Scientist: A phenylalanine sits on a helix at this site, with charged residues close by. The target is a CHY-type domain-containing protein from Hymenobacter montanus, possibly just one domain of it, and the binder is a nanobody.

Target sequence: MTCYGTGVNARTQCAHYHSERDIIAIKFKCCDTFYACIQCHNEAVAHAPVVWSKTERQTEAILCGNCHSTLRIADYFAADNACPVCQAAFNPGCANHYPLYFEM

Starting nanobody: QVQLAETGGGLVQPGGARTLSCAASESIRSMLLMGWYRQAPGKPRELVAEILKNGRTYYGDSLKGRFTISRDNAANTVNLQMNNLAPEDTALYYCNARPLRRGRLRDYWGQGTQVTVSS

Computed backbone of the complex, before any changes:
Amino acid sequence: MTCYGTGVNARTQCAHYHSERDIIAIKFKCCDTFYACIQCHNEAVAHAPVVWSKTERQTEAILCGNCHSTLRIADYFAADNACPVCQAAFNPGCANHYPLYFEM
Amino acid sequence: QVQLAETGGGLVQPGGARTLSCAASESIRSMLLMGWYRQAPGKPRELVAEILKNGRTYYGDSLKGRFTISRDNAANTVNLQMNNLAPEDTALYYCNARPLRRGRLRDYWGQGTQVTVSS
Repeated sequence: MTCYGTGVNARTQCAHYHSERDIIAIKFKCCDTFYACIQCHNEAVAHAPVVWSKTERQTEAILCGNCHSTLRIADYFAADNACPVCQAAFNPGCANHYPLYFEM
Repeated sequence: QVQLAETGGGLVQPGGARTLSCAASESIRSMLLMGWYRQAPGKPRELVAEILKNGRTYYGDSLKGRFTISRDNAANTVNLQMNNLAPEDTALYYCNARPLRRGRLRDYWGQGTQVTVSS
């Protein structure tokens, strides 16, 4: 899976978020494209981001930067800050930004 | 692999209540998530409710407030309490599970149990 963004590396870390645990990319509904964060999306495109609705949580819209598996939004919410496939730790602070990507 | 068996379907009058139960062949505590889906004739299968390993629950938009999903660890079942049923709730109800396993996540489905709400 290809992940876009400013200064993005193979672990989906970007210029805006590049700590060891910043290894999640989000597929944006509006363009069907993985970006490392909302800032990466907004810098690359002219359109406004569109959040995933509560009924769309079965969509594979999460990319793990460690193992490059895709996860459903529901899997990500269930995983409690770790990839359920490879067990890599995710940044727990990402939950503060969920409303930027997902209807809550 | 994982086998899921739904029970509790049947005929119910409008305004009535019903509890569906999904028995799993493996521990429900080993699932990343489990859920209930439904499909009426000529319609796509839709999410009714899901319960995540961490206990968080989610519901389909049109079902909020009337349906409750829960786990019964002693019985090894995931249950759906349905209240104030209406004819539009008539559907085949399926249990779903996604085991937490190394390497790959996949869905397992039961055979389904029919709920019919008649006037």

Numbering runs sequentially along each chain, not by an antibody scheme. How is the site laid out?

Colleague: All structures and binding outcomes here come from computation, not measurement. That residue is the target's Phe77, in a helical stretch with Ala74, Asp75 and Ala78. Arg72 lies on a strand, while loops supply Lys54, Arg57, Gln58, Asp80, Pro84 and Val85. The starting nanobody is our working design, and each new design is made from and compared with the best so far.

Scientist: What happens with L32F and L33V together, in CDR1?

Colleague: The binder's Leu32 rests against the target's Asp75, Ala78 and Pro84, and its Leu33 against Ala74. The pair is predicted to weaken binding greatly, leaving no reliable pose. A rigid ring may crowd the helix, or the shorter valine may leave a gap, but neither swap can be singled out.

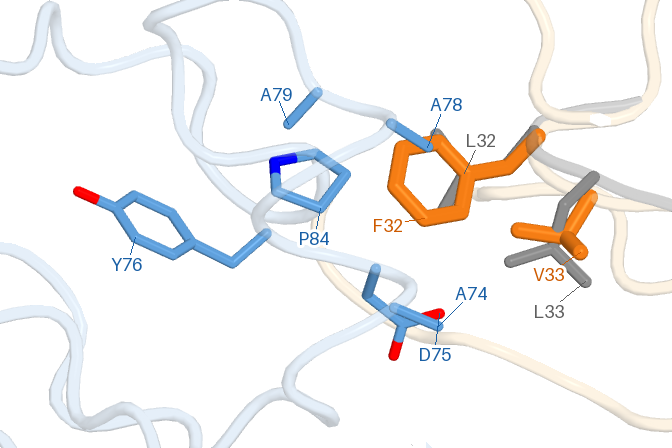
L32F and L33V are overlaid on the earlier pose near target Ala74, Asp75, Ala78 and Pro84, with old side chains gray, new ones orange and target residues blue. Only one of the repeated predictions is pictured each time, with dashes for its possible hydrogen bonds; the text goes by what most predictions agree on, which may be fewer bonds.

Scientist: And R98K, in CDR3?

Colleague: The binder's Arg98 forms a salt bridge with the target's Asp75 and lies against its Arg72, despite their like charges. Lysine brings a large predicted loss, and the binder's placement becomes uncertain. Positive charge alone seems insufficient. Arginine's flat guanidinium group can stack on another arginine while hydrogen bonding to a carboxylate, which lysine's amine cannot mimic.

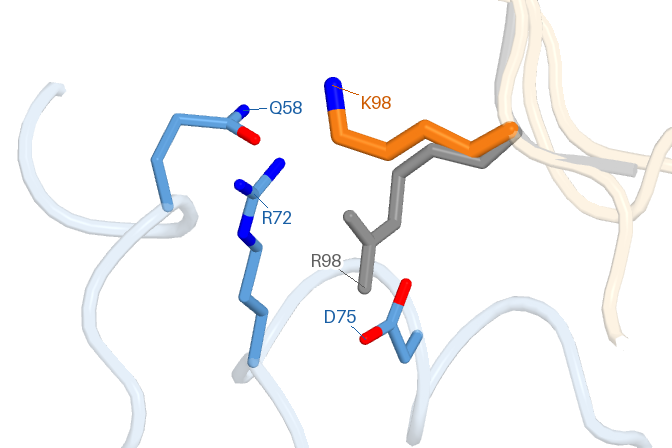
R98K is laid onto the earlier pose beside target Gln58, Arg72 and Asp75.

Scientist: What does N54D do in CDR2?

Colleague: The binder's Asn54 hydrogen bonds to the backbone of the target's Phe77. Predicted binding is essentially unchanged, so we keep asparagine. Aspartate makes no lasting contact, and the binder's Tyr58 leaves Phe77, but its Arg56 takes over the backbone bond, which may compensate.

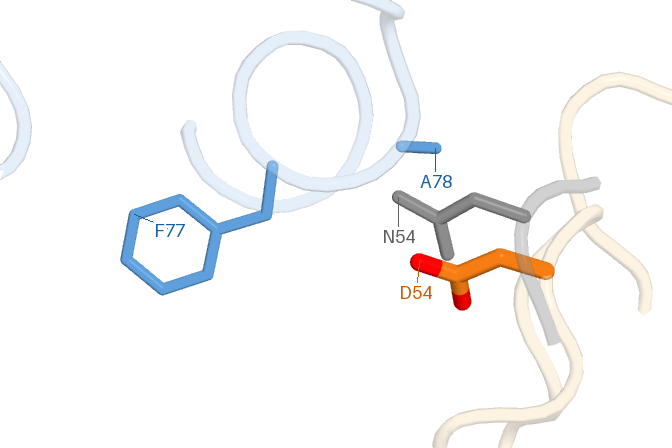
N54D is shown with target Phe77 and Ala78.

Scientist: Suppose we combine L33R with D107F.

Colleague: The binder's Leu33 touches the target's Ala74, and Asp107, in CDR3, forms a salt bridge with the target's Arg72. The predicted loss is large, with no dependable model of the complex. Putting a charge against alanine and removing a salt bridge could each be costly, and this design cannot separate them.

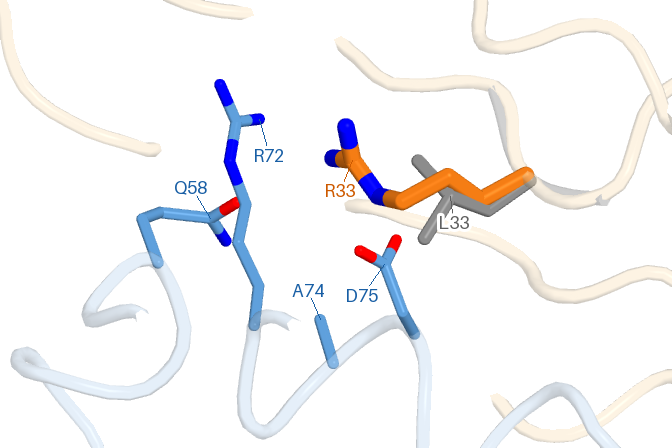
L33R is overlaid on the earlier pose among target Gln58, Arg72, Ala74 and Asp75.

Scientist: How about L100I?

Colleague: Leu100, in the binder's CDR3, leans on the target's Pro84. The swap makes no real difference to predicted binding and is not kept. Isoleucine has no consistent contact with the target, suggesting that this touch on proline contributes little.

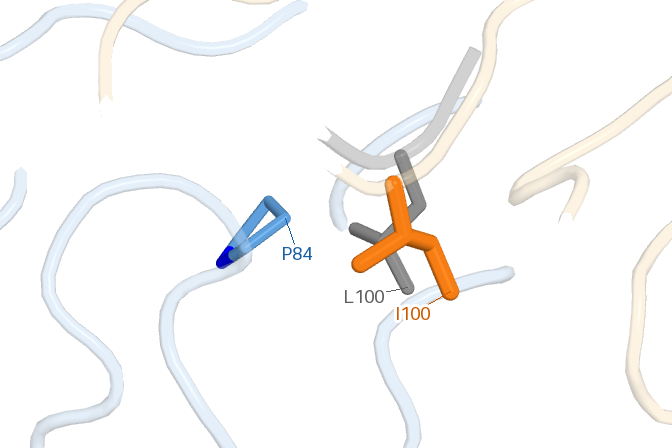
L100I appears next to target Pro84.

Scientist: What comes of K53R with Y58F, both in CDR2?

Colleague: The binder's Lys53 has no stable target contact, while Tyr58 lies against the target's Arg57 and Phe77. Together the swaps are predicted to strengthen binding, and both enter the working design. Arg53 grazes the target's Ala78, and Phe58 keeps the tyrosine's partners. Shedding a hydroxyl may suit the nonpolar contact, or arginine's reach may help, but the credit cannot be divided.

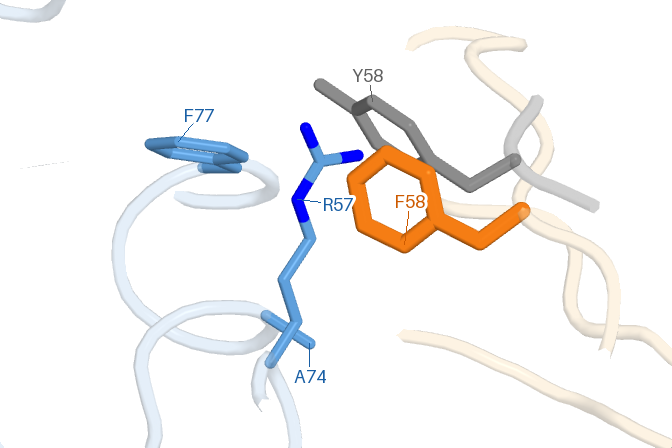
Y58F is shown with target Arg57, Ala74 and Phe77.

Scientist: What about R98N?

Colleague: The binder's Arg98 still engages the target's Arg72 and Asp75. Asparagine is predicted to weaken binding sharply, and no convincing pose emerges. Its amide can donate hydrogen bonds, but it is neutral and probably too short to serve both partners.

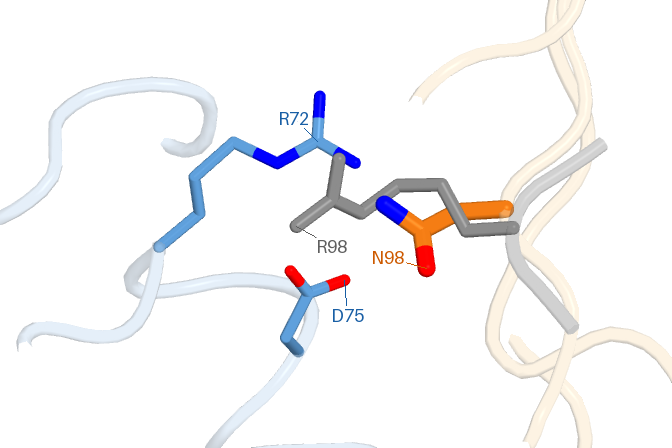
R98N appears beside target Arg72 and Asp75.

Scientist: And R98L?

Colleague: This replaces the same arginine, with its hold on the target's Asp75 and Arg72. The result is a large predicted loss, without a trustworthy pose. Leucine offers nonpolar bulk but no partner for the carboxylate, which is probably a poor trade on such a charged patch.

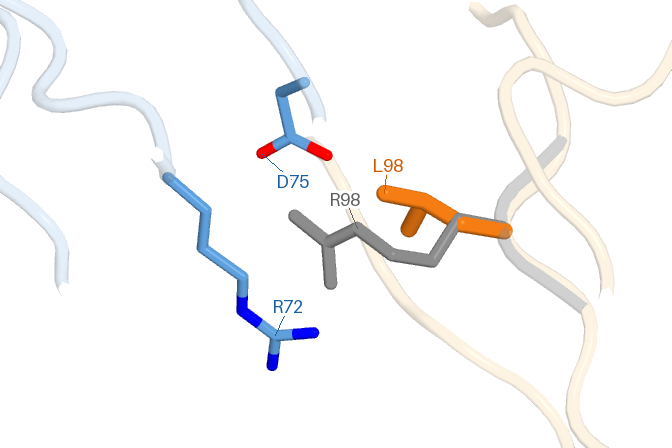
R98L is superimposed on the earlier pose near target Arg72 and Asp75.

Scientist: How does D107Y fare?

Colleague: The binder's Asp107 pairs with the target's Arg72. Tyrosine is predicted to weaken binding severely, and the binding position is left unresolved. Aromatic rings can stack on arginine, but here that apparently cannot replace a negative charge. The loss of Asp107 might also be enough to explain the earlier L33R and D107F result.

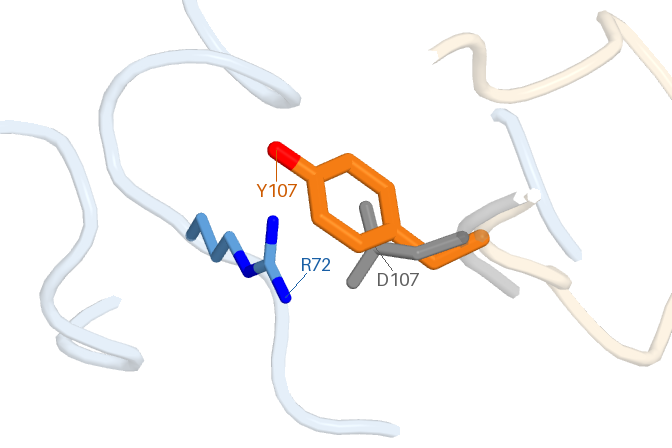
D107Y is placed on the earlier pose beside target Arg72.

Scientist: What is the effect of F58S?

Colleague: The binder's Phe58 sits against the target's Arg57 and Phe77. Predicted binding stays about level, and phenylalanine remains in the working design. Serine only brushes Arg57, so the ring's packing seems dispensable. That is a reason for caution about crediting the earlier gain to Y58F.

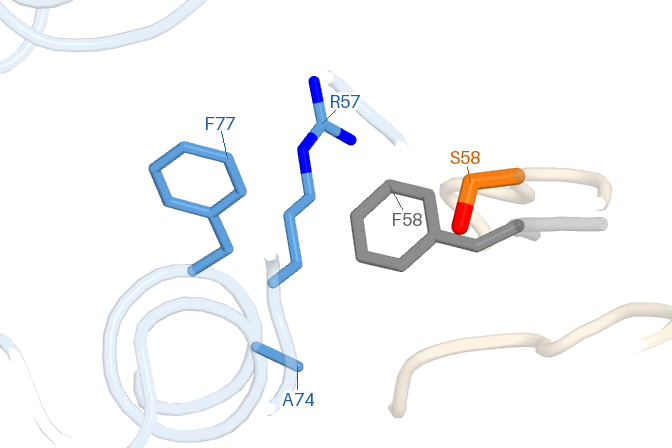
F58S is shown with target Arg57, Ala74 and Phe77.

Scientist: And D107Q?

Colleague: The starting point is again the salt bridge from the binder's Asp107 to the target's Arg72. Glutamine gives a large predicted loss, with no settled pose. Polarity alone does not appear to suffice. The aspartate's charge may also ease the repulsion between the target's Arg72 and the binder's Arg98, which no neutral replacement would do as well.

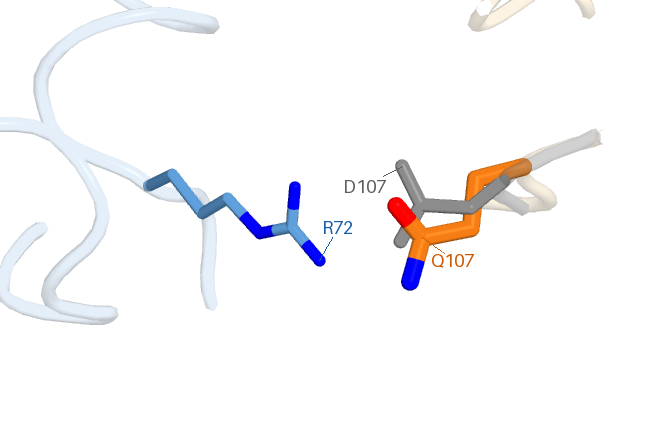
D107Q is overlaid on the earlier pose next to target Arg72.

Scientist: What does N54Y do?

Colleague: The binder's Asn54 has its hydrogen bond to the backbone of the target's Phe77. Tyrosine is predicted to weaken binding, so it is dropped. It lies against the target's Asp80 instead, and the binder's Leu32 picks up the target's Ala79. Aspartate lost the same bond harmlessly, so the cause may be the bulky ring, or the lack of a substitute bond this time.

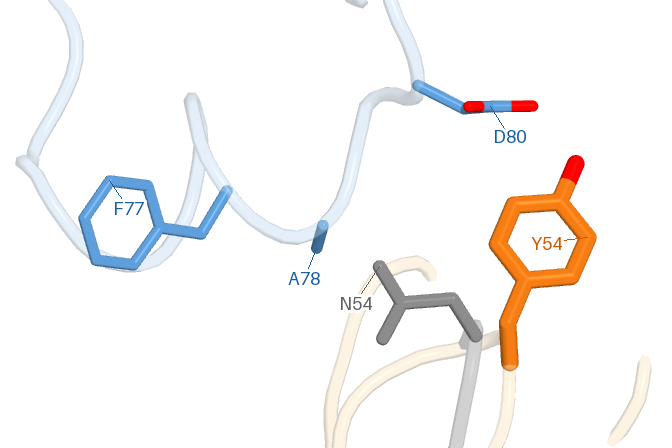
N54Y appears with target Phe77, Ala78 and Asp80.

Scientist: How about R102K, in CDR3?

Colleague: The binder's Arg102 skims the target's Val85, Cys86 and Gln87. There is no appreciable predicted change, and arginine stays. Lysine just grazes Val85. Unlike position 98, this one seems too loosely engaged for the shape of the charged group to matter.

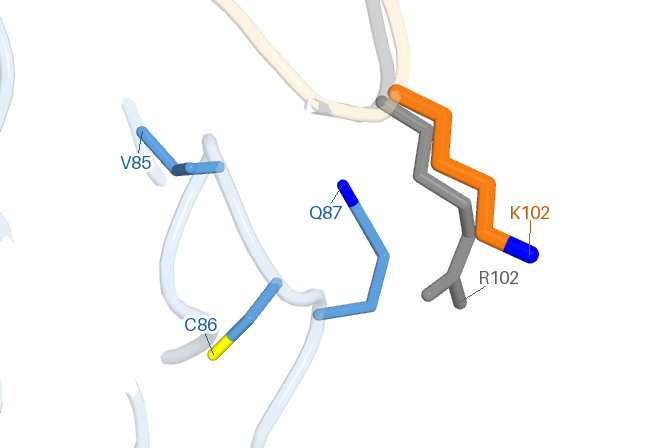
R102K is shown near target Val85, Cys86 and Gln87.

Scientist: What happens with P99A?

Colleague: Pro99, in the binder's CDR3, makes no sustained contact with the target. The swap yields a predicted gain and joins the working design. Alanine makes no such contact either, but neighboring Arg98 now packs against the target's Asp75 as well as forming the salt bridge, while Leu100 leaves the target's Pro84. Proline restricts the backbone, so removing it may let the loop seat Arg98 better.

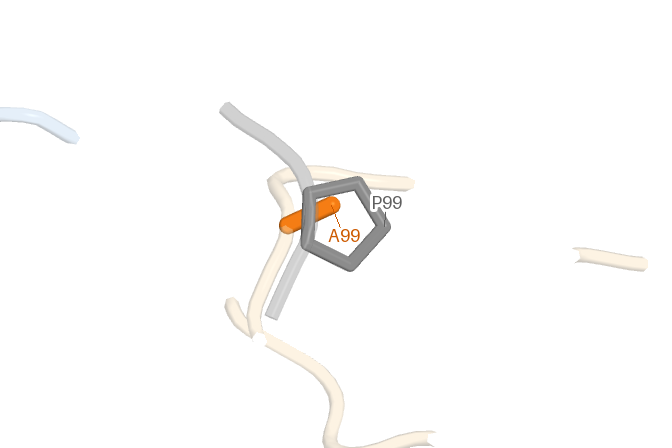
P99A is shown with no target residue near enough to draw.

Scientist: And E50R, in CDR2?

Colleague: The binder's Glu50 began with a hydrogen bond to the target's Gln58, but now only lightly touches Gln58 and Ala74. Arginine is predicted to weaken binding drastically, and no credible pose remains. Such faint contacts do not explain the size of the effect. A longer, oppositely charged side chain may crowd the interface or be repelled by the target's nearby arginines.

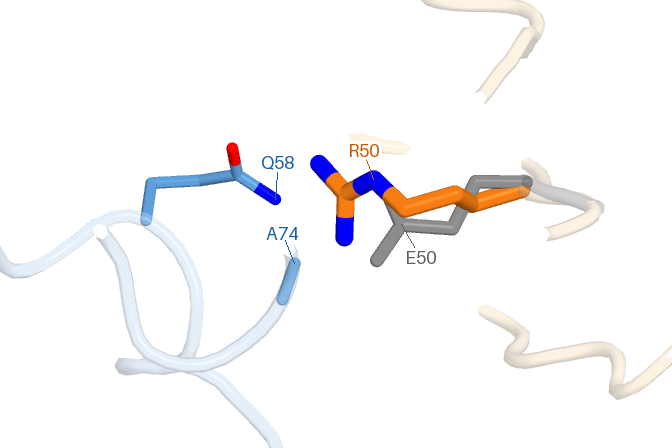
E50R is laid onto the earlier pose beside target Gln58 and Ala74.

Scientist: What about L52Y, also in CDR2?

Colleague: The binder's Leu52 rests on the target's Phe77 and Ala78. Tyrosine is predicted to strengthen binding and is carried forward. It keeps both partners, and its broad ring probably covers them more fully. Other contacts shift too. The binder's Leu33 gains the target's Ala78, and Phe58 trades Phe77 for the target's Lys54. The binder's Asn54 loses its bond to the Phe77 backbone, and its Asp61 comes away from the target's Thr55.

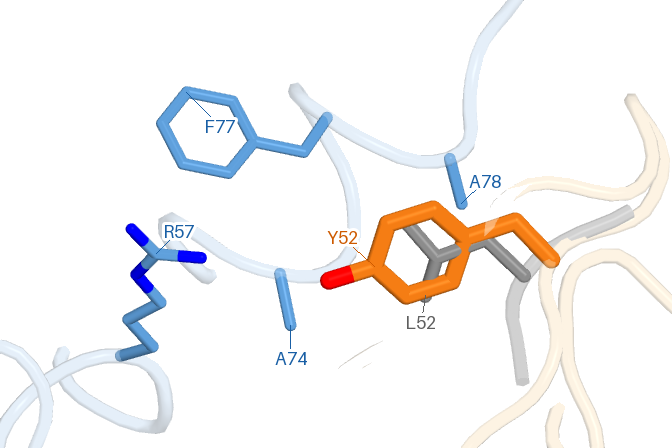
L52Y is shown among target Arg57, Ala74, Phe77 and Ala78.

Scientist: How does R98D come out?

Colleague: The binder's Arg98 now packs against the target's Arg72 and Asp75, with the salt bridge to Asp75 intact. Reversing the charge produces a large predicted loss. Asp98 sits against Asp75, negative beside negative, so repulsion probably replaces attraction. A new salt bridge from the binder's Asp61 to the target's Lys54 does not make up for it.

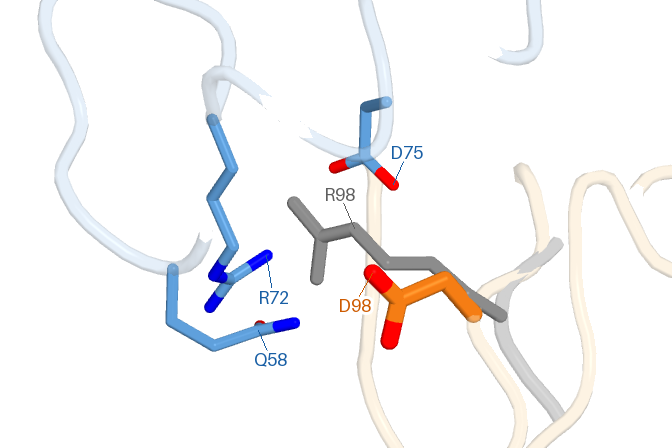
R98D appears with target Gln58, Arg72 and Asp75.

Scientist: What does N54R do?

Colleague: In the current working design, the binder's Asn54 hydrogen bonds to the target's Asp80. Predicted binding holds about steady, and the swap is not adopted. Arginine lies against Asp80 and forms a salt bridge with it. That may simply exchange one polar contact for another of similar worth, given the cost of stripping water from charges and fixing a long side chain in place.

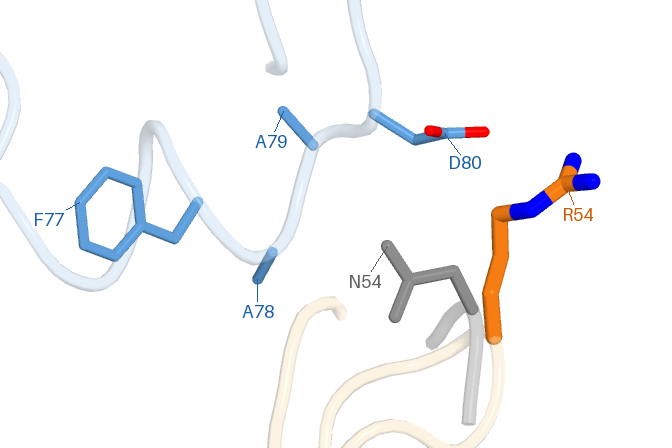
N54R is shown beside target Phe77, Ala78, Ala79 and Asp80.

Scientist: And G103F, in CDR3?

Colleague: The binder's Gly103 has only a glancing contact with the target's Val85. The swap leaves predicted binding much the same, so glycine stays. Phenylalanine also just grazes Val85, suggesting that the ring finds little surface to cover.

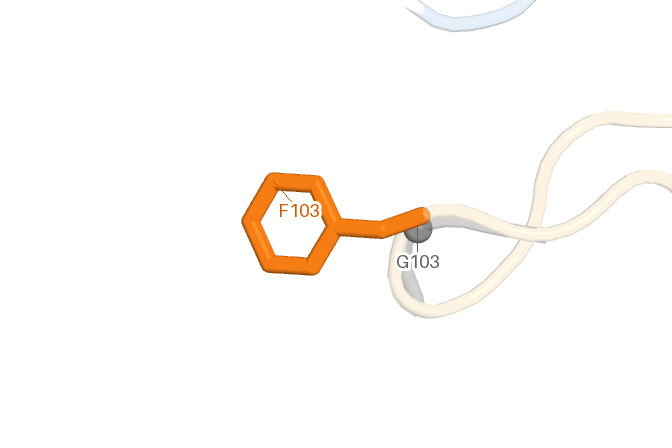
G103F is shown with no target residue within drawing range.

Scientist: Which design is best overall?

Colleague: The one carrying L52Y, K53R, Y58F and P99A. It shows a large predicted gain over the start, and its interface is modelled with confidence.

Final nanobody: QVQLAETGGGLVQPGGARTLSCAASESIRSMLLMGWYRQAPGKPRELVAEIYRNGRTFYGDSLKGRFTISRDNAANTVNLQMNNLAPEDTALYYCNARALRRGRLRDYWGQGTQVTVSS

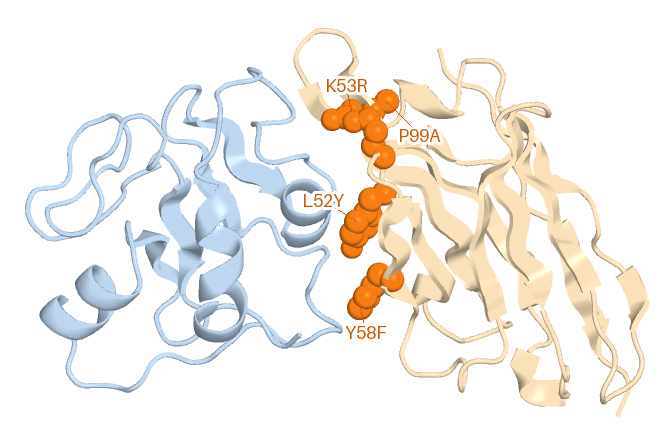
The whole final complex has the target in pale blue, the binder in pale orange and the side chains that differ from the start as orange spheres.

Scientist: So what does this target want from a binder?

Colleague: Above all, the predictions favor a matched pair of charges: arginine at binder position 98 against the target's Asp75 and Arg72, and aspartate at 107 against Arg72. Every replacement tried at either position brings a large predicted loss, even lysine for arginine.

They also favor tyrosine at 52 over the target's Phe77 and Ala78, and alanine rather than proline at 99. Arg53 and Phe58 are favored as a pair, though serine is tolerated at 58. The binder's Leu32 and Leu33 cover the helix around Ala74, Asp75 and Ala78, and seem safest kept, although they are only ever changed in double swaps. Its Leu105, never varied, covers the target's Asp75, Pro84 and Val85.

Binder positions 100, 102 and 103 accept the swaps tried without predicted benefit, and 54 accepts either charge. The predictions argue against tyrosine at 54, arginine at 50 and anything that breaks up the charge pairing around the target's Arg72 and Asp75.